The binder covers a long, mostly helical surface of the flagellar biosynthesis protein FlgN from Hafniaceae, where nonpolar patches alternate with polar and charged side chains. It is a 63-residue minibinder with three helices. Every structure and binding outcome here comes from computer prediction, with no laboratory measurement.

Target sequence: MTTPAQKVNTLIQDIVSDRKIYIELIGQLEKQRAYIIARNADDLSTLNHELVENYQRLTESAQKRHDILQSLGVAGGRKGITDLFARLPEQHQPKINALWADLEQQARRCKEINERNGVMLNMQQDIVNNLINVAQPEAYLYQEG

Starting binder: MREFTEEERRLLRLYLAYLLDRRAANRAGKRAEEKGIDEGEILRSPDPEADERTIERIKEALR

Co-folded model of the target and the binder:
Amino acid sequence: MTTPAQKVNTLIQDIVSDRKIYIELIGQLEKQRAYIIARNADDLSTLNHELVENYQRLTESAQKRHDILQSLGVAGGRKGITDLFARLPEQHQPKINALWADLEQQARRCKEINERNGVMLNMQQDIVNNLINVAQPEAYLYQEG
Amino acid sequence: MREFTEEERRLLRLYLAYLLDRRAANRAGKRAEEKGIDEGEILRSPDPEADERTIERIKEALR
């Protein structure tokens, strides 16, 4: 019973909602960095549960978006978004394309912050391996090179 | 064989929490990529097998 126009409106609402989730993730990843610096493992563990929930929300939203696009006769990914938006009335295209571009920008920003946090913690990997190796001698544990 | 100090345990728990977060993101990204969803790449771990090995090492060390 859902019309093509209703499906497009749902898609746009989901893009706006996903943007909010990426903004929330960016804030959480900044907290993640702060907890790593402060060595606050308990708060980091609690934050991890919130991050997992938001990753799940993004995956569910992406699946819904994929399904909506396919029901509208386009591919389920970025190409489908581009093709669908090109079919919309020309007066709507600038705003809708800007909305999608902004979502992609927030996603890239999120990725960059996550990679920065990963680099910071990976620099500590030798410390972690040393701690384990000293406490549990090499005869027992295997390490891959 | 010695016991870890409390600070050493906090460091191991810190790294474990981060790696578990990366595992969850990687699993979500992999599922999205299997469905052709471009956003999955953003969530993938650069080396998920190394992450899993380190997770297991830390869990065993904290046992």

Each mutant is made from the running best and compared with it. Changes are always in the binder.

## Mutant 1: E41A/I42L

Q: In the binder's second helix, E41 forms a salt bridge with target K111, and I42 rests against target A107 and K111. What does E41A/I42L do?

A: Predicted affinity holds level, and the starting design remains the running best. The binder shifts position and the salt bridge goes, while L42 meets target Y22, Y55, C110 and K111. Gains and losses may cancel.

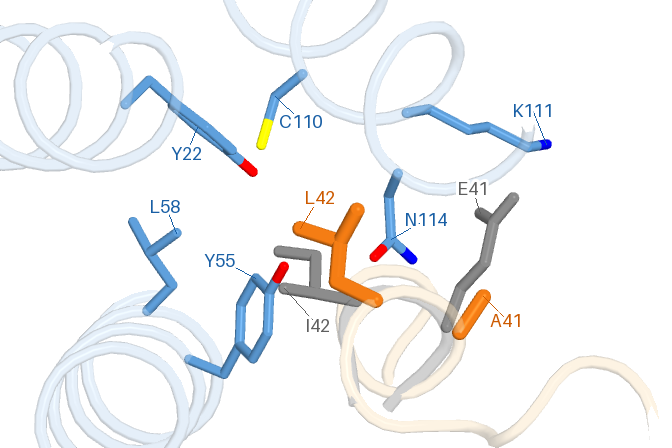
E41A/I42L near target Y22, Y55 and K111, with the old binder overlaid on the new pose; old side chains are gray, new ones orange and target residues blue. Only one of the repeated predictions is pictured each time, with dashes for its possible hydrogen bonds; the text counts only contacts that most of the models share.

## Mutant 2: L14V/E39I

Q: L14, in the first helix, touches target I36, R39, A41 and L44, while E39, in the second, pairs with target R65. How does L14V/E39I fare?

A: It is predicted to strengthen binding and becomes the running best. V14 trades target L44 for N40, and I39 gives up the salt bridge to lie against target A62. A more compact residue at 14, a nonpolar one at 39, or both may help.

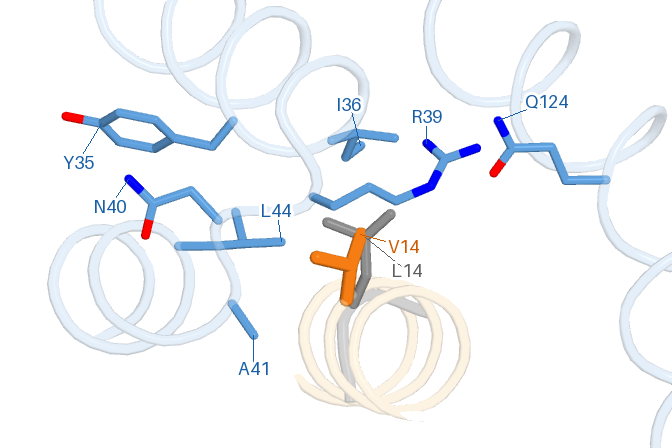
L14V among target I36, R39, N40, A41 and L44.

## Mutant 3: R2E/V14L

Q: Binder R2, in the opening loop, makes a backbone hydrogen bond with target A135, and V14 sits among target I36, R39, N40 and A41. What follows from R2E/V14L?

A: Predicted affinity decreases sharply, so the mutant is dropped. E2 loses the hydrogen bond, and L14 reaches target L44 again. A loosened loop or crowding at 14 could be responsible.

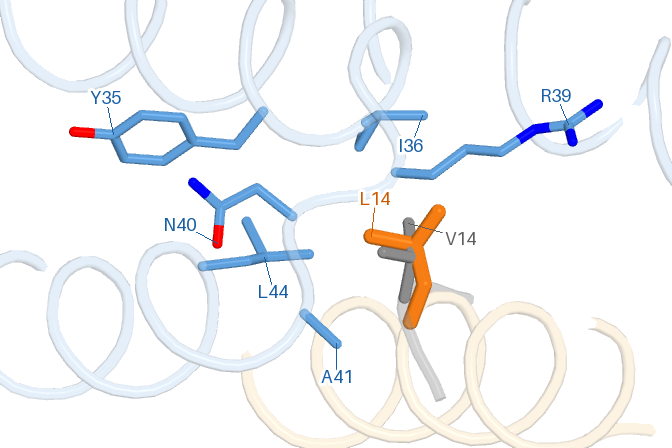
V14L beside target I36, R39, A41 and L44.

## Mutant 4: I37L

Q: I37, in the loop after the first helix, contacts target A62 and Q63. What happens with I37L?

A: Predicted affinity increases, making this the running best. L37 keeps both partners and adds target H66. Leucine branches farther from the backbone than isoleucine, which probably suits this stretch of helix.

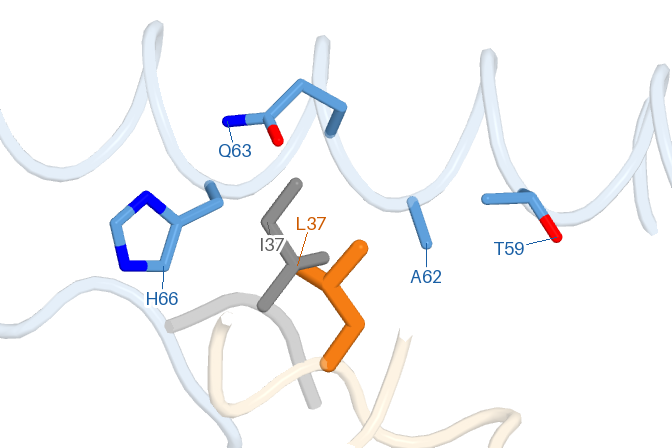
I37L with target A62, Q63 and H66.

## Mutant 5: F4T/A50V

Q: F4, in the opening loop, lies on target L131 and A135, while A50, in the third helix, has no steady partner. What does F4T/A50V do?

A: The pair is predicted to weaken binding and is discarded. T4 only grazes those residues, and V50 still has no partner. Lost nonpolar cover at 4 is a likely cause, though A50V may contribute.

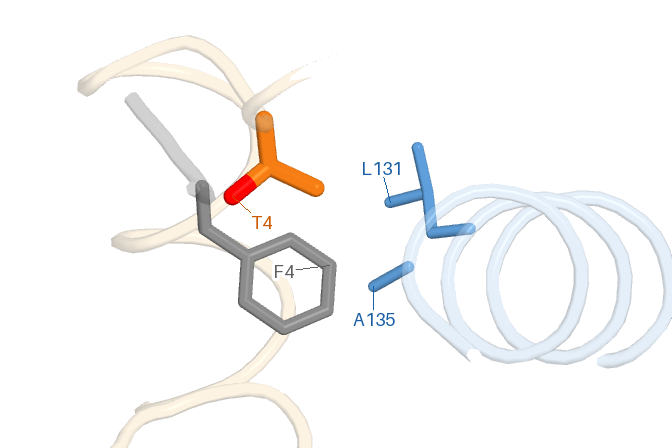
F4T next to target L131 and A135.

## Mutant 6: K35R

Q: K35, late in the first helix, just brushes target Q63. How does K35R compare?

A: Predicted binding is much the same, and lysine stays. R35 only skims target Q63 and H66, so one flexible, positive side chain seems as good as the other.

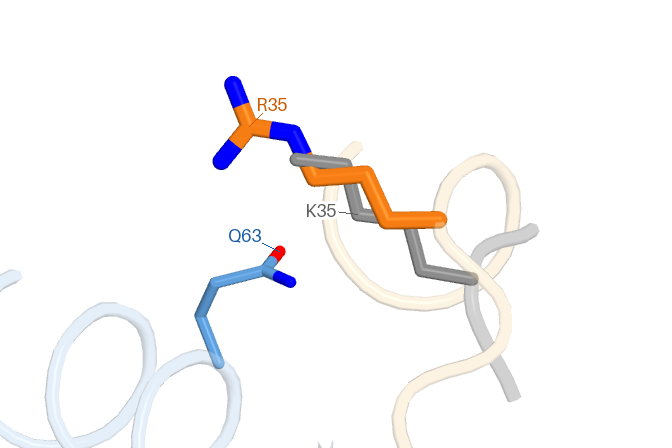
K35R near target Q63.

## Mutant 7: F4L/D38E

Q: Binder F4 covers target L131 and A135, and D38, in the second helix, has a salt bridge to target R65. What comes of F4L/D38E?

A: This mutant is predicted to strengthen binding and takes over as the running best. L4 retains target L131, while E38 lies against target R78 and hydrogen bonds to its backbone. Glutamate's extra reach may help, but the two changes cannot be separated.

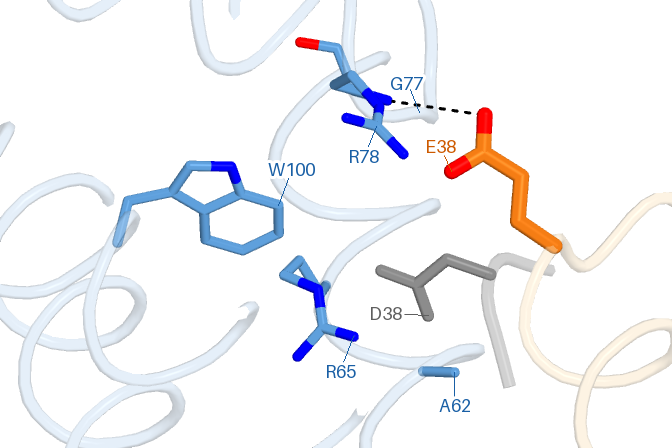
D38E with target R65, G77 and R78.

## Mutant 8: V14L/R57M

Q: Binder V14 contacts target I36, R39 and A41. R57, in the third helix, touches target I132 and hydrogen bonds to N133. What does V14L/R57M do?

A: Predicted affinity falls steeply, and neither change is kept. L14 extends to target L44, and M57 keeps target I132 but exchanges the N133 bond for one from its backbone to Q136. A second large loss with V14L suggests crowding, though the lost arginine may also matter.

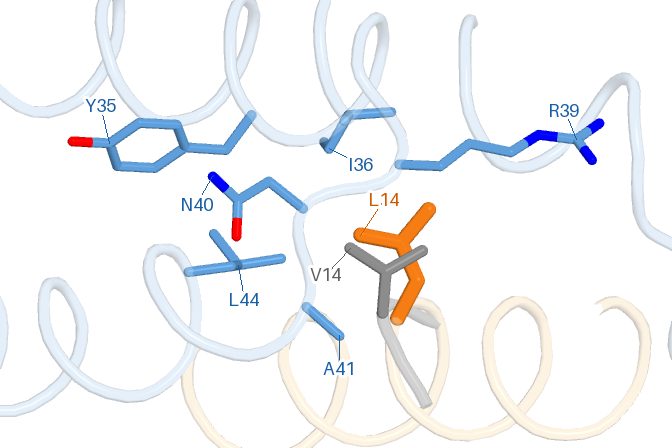
V14L amid target I36, R39, A41 and L44.

## Mutant 9: Y15N

Q: Y15, in the first helix, rests on target L121 and V128. What is the effect of Y15N?

A: Predicted affinity is essentially unchanged, and tyrosine remains. N15 keeps target L121 and hydrogen bonds to Q124, perhaps making up for the lost V128 contact.

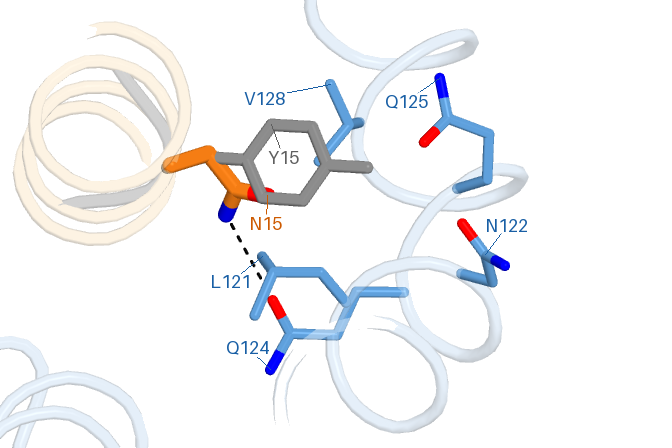
Y15N beside target L121, Q124 and V128.

## Mutant 10: R10K

Q: R10, in the first helix, makes only glancing contact with target R39. What about R10K?

A: No real difference in binding is predicted, so the running best stands. K10 has the same charge and the same faint contact, which probably explains the tie.

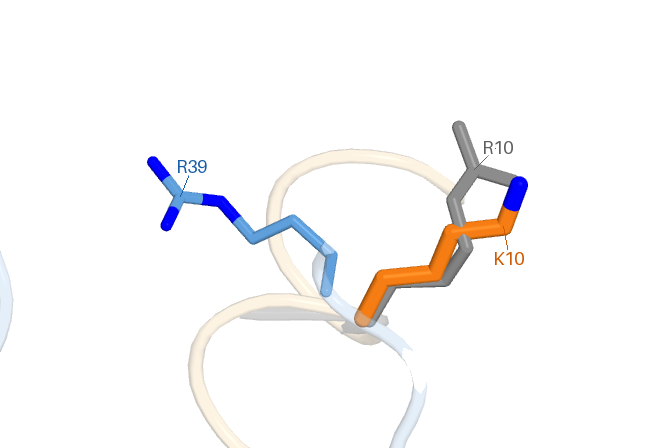
R10K near target R39.

## Mutant 11: E7D

Q: E7, early in the first helix, forms a salt bridge with target R39. How does E7D fare?

A: Predicted affinity stays level, and the change is not adopted. D7 has a backbone hydrogen bond to target R39 in place of the salt bridge, which therefore looks dispensable.

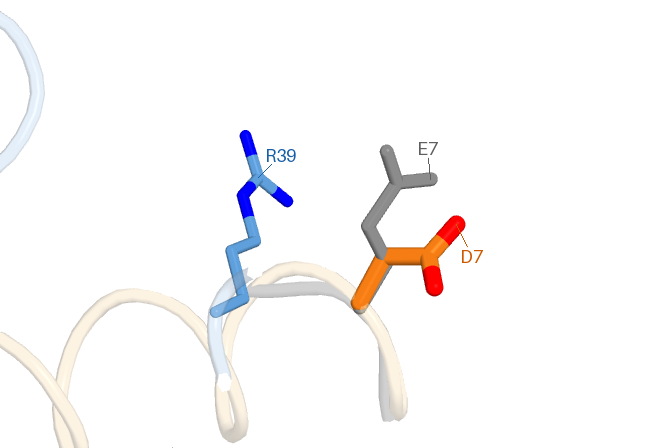
E7D and target R39.

## Mutant 12: I39Y

Q: Binder I39 now lies against target L58 and A62. What does I39Y do?

A: It is predicted to weaken binding, so isoleucine stays. Y39 touches target L58 and T59 and hydrogen bonds to the backbone of target Y55, but leaves A62. The ring may be too bulky to settle here.

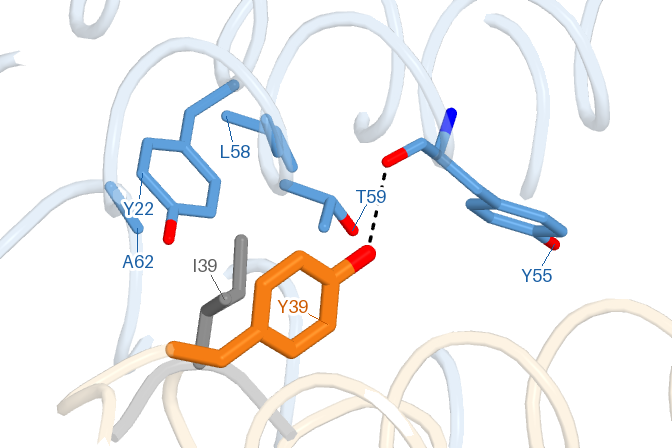
I39Y among target Y55, L58, T59 and A62.

## Mutant 13: E38N

Q: Binder E38 rests on target R78 and hydrogen bonds to its backbone. What happens with E38N?

A: Predicted affinity decreases, and the mutant is set aside. N38 leaves target R78 and merely grazes Y22, while binder L37 and I39 also lose contacts. Shorter and uncharged, asparagine probably holds this region less well.

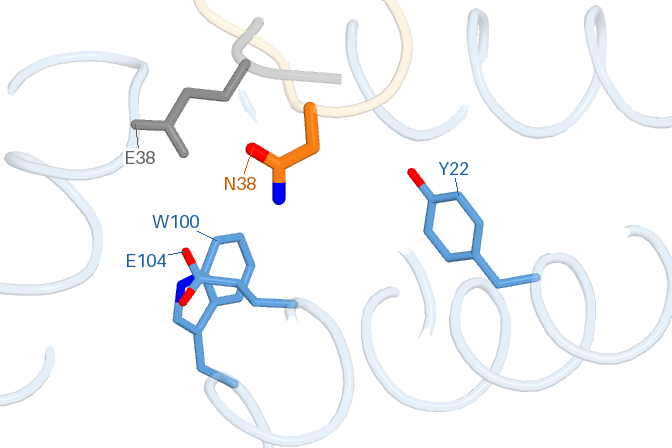
E38N with target Y22, W100 and E104, the old binder overlaid on the new pose.

## Mutant 14: A17V/L37Q

Q: A17, in the first helix, touches target L44 and hydrogen bonds through its backbone to N48. Binder L37 contacts target A62, Q63 and H66. How does A17V/L37Q compare?

A: Binding is predicted to be about equal, leaving the running best in place. V17 touches target L44 and N48. Q37 keeps target A62 and hydrogen bonds to R65 and the backbone of G76, possibly offsetting lost packing.

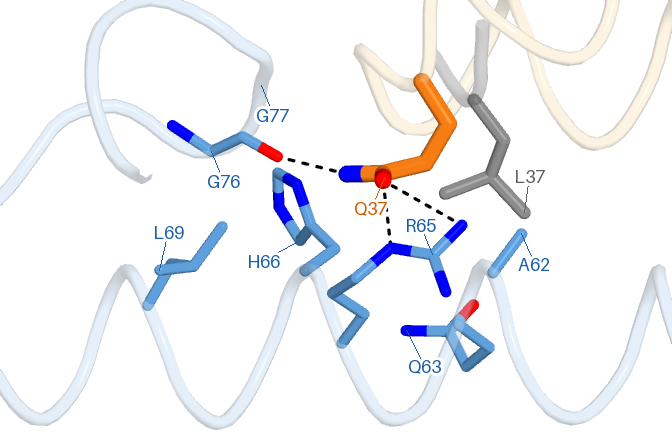
L37Q near target A62, R65, H66 and G76.

## Mutant 15: E7Q/L20T

Q: Binder E7 pairs with target R39, and L20, in the same helix, scarcely reaches target N48. What does E7Q/L20T do?

A: Predicted affinity hardly moves, and neither change is carried forward. Q7 has no steady partner, and T20 stays at the fringe of target N48. Again the salt bridge seems to add little.

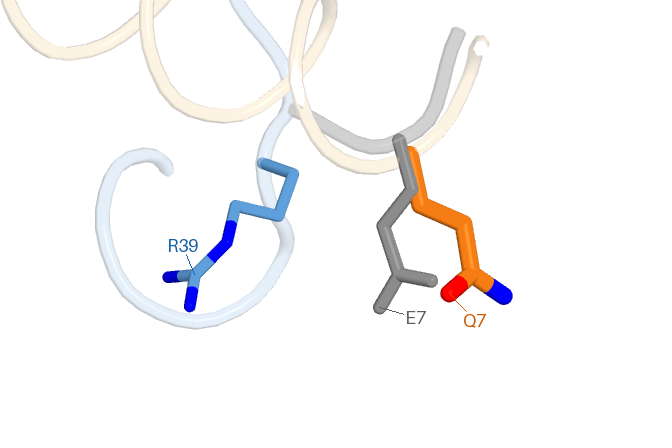
E7Q near target R39.

## Mutant 16: V14I/A17V

Q: Binder V14 sits against target I36, R39 and A41, with A17 close by at target L44 and N48. What follows from V14I/A17V?

A: The pair is predicted to weaken binding and is rejected. I14 adds target L44, and V17 adds S45. Since A17V was tolerated alongside L37Q, the extra bulk at 14, alone or combined with V17, is the likelier problem.

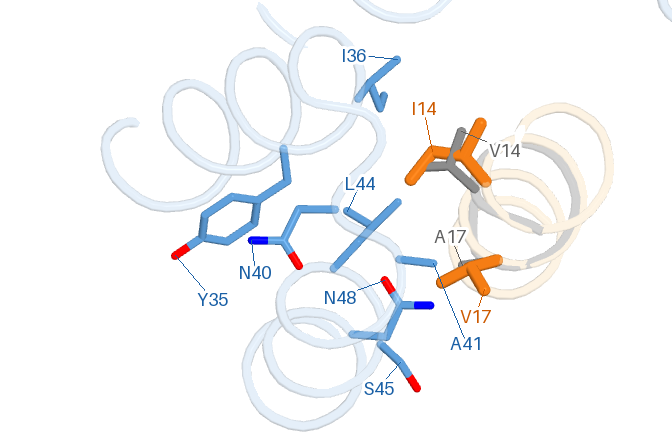
V14I/A17V with target I36, A41, L44, S45 and N48.

## Mutant 17: A25V/E38D

Q: A25, in the first helix, lies against target Y55, and binder E38 engages target R78. How does A25V/E38D fare?

A: A large decrease in affinity is predicted, so the running best stays. V25 still touches target Y55, but binder D21 no longer packs against it. D38 keeps the hydrogen bond to target R78 without the packing. Crowding at 25, shorter reach at 38, or both could explain the loss.

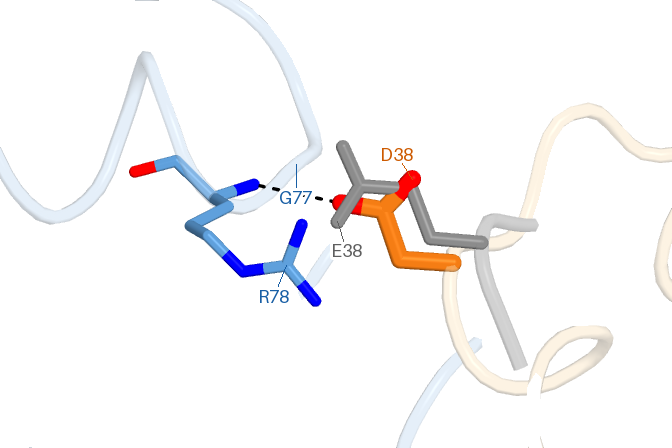
E38D beside target G77 and R78.

## Mutant 18: K35Y

Q: Binder K35 has only a faint contact with target Q63. What does K35Y do?

A: Predicted affinity decreases, and lysine is retained. Y35 of the binder hydrogen bonds to target Q63 and touches H66, but binder L37 loses Q63 and E38 loses its bond to target R78. The ring may gain its contacts at its neighbours' expense.

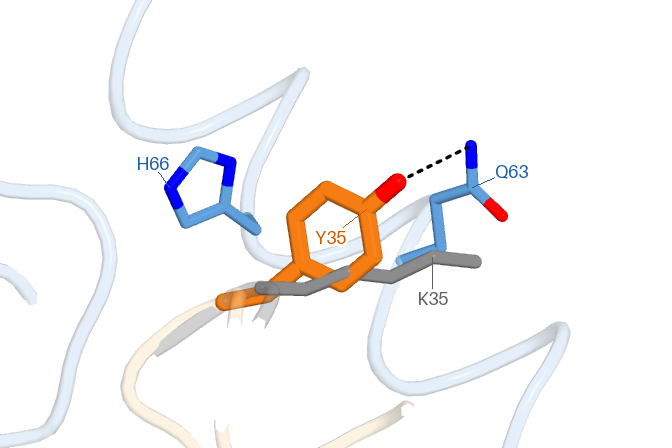
K35Y with target Q63 and H66, the old binder overlaid on the new pose.

## Mutant 19: A28I

Q: A28, in the first helix, only just reaches target Y55. What happens with A28I?

A: The change is predicted to strengthen binding and is kept. I28 settles against target Y55 and Q56, probably filling space that alanine leaves empty.

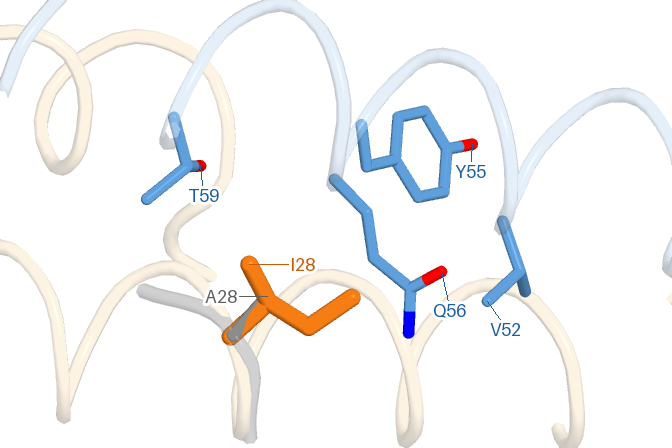
A28I next to target Y55 and Q56.

## What the target wants

The overall best is mutant 19, which carries F4L/L14V/A28I/I37L/D38E/E39I. Its predicted affinity is far higher than the starting design's, and its interface is modelled with confidence.

Final binder: MRELTEEERRLLRVYLAYLLDRRAANRIGKRAEEKGLEIGEILRSPDPEADERTIERIKEALR

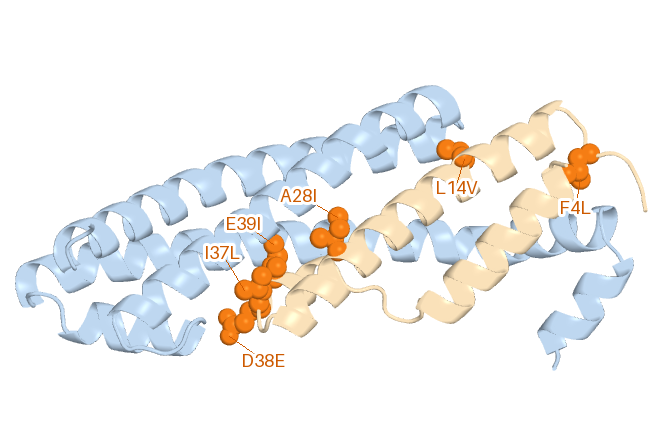
The final complex, with the target pale blue, the binder pale orange and the side chains that differ from the start as orange spheres.

The binder's first helix carries much of the modelled interface. The predictions favor a compact valine at 14, against target I36, R39 and A41, and isoleucine at 28, against target Y55 and Q56. Between them, binder Y18 touches target Q32, I36 and L121, and D21 hydrogen bonds to target Q32 and Y55, though neither is varied here.

Beyond that helix, the predictions favor leucine at 37 and isoleucine at 39 along the target's L58 to H66 stretch, with glutamate at 38 reaching target R78. At 4, a sizeable nonpolar residue appears to suit target L131. The gains at 4, 14, 38 and 39 come in pairs, so their individual shares are uncertain. Positions 7, 10 and 15 tolerate the substitutions tried.

The predictions argue against tyrosine at 35 or 39 and asparagine at 38. Less directly, they disfavor larger residues at 14, threonine at 4, valine at 25 and aspartate at 38. Mutants that give up R2 or R57 also do badly, though both carry V14L. Overall, the predictions favor side chains sized to their sites, and an added hydrogen bond does not by itself improve a design.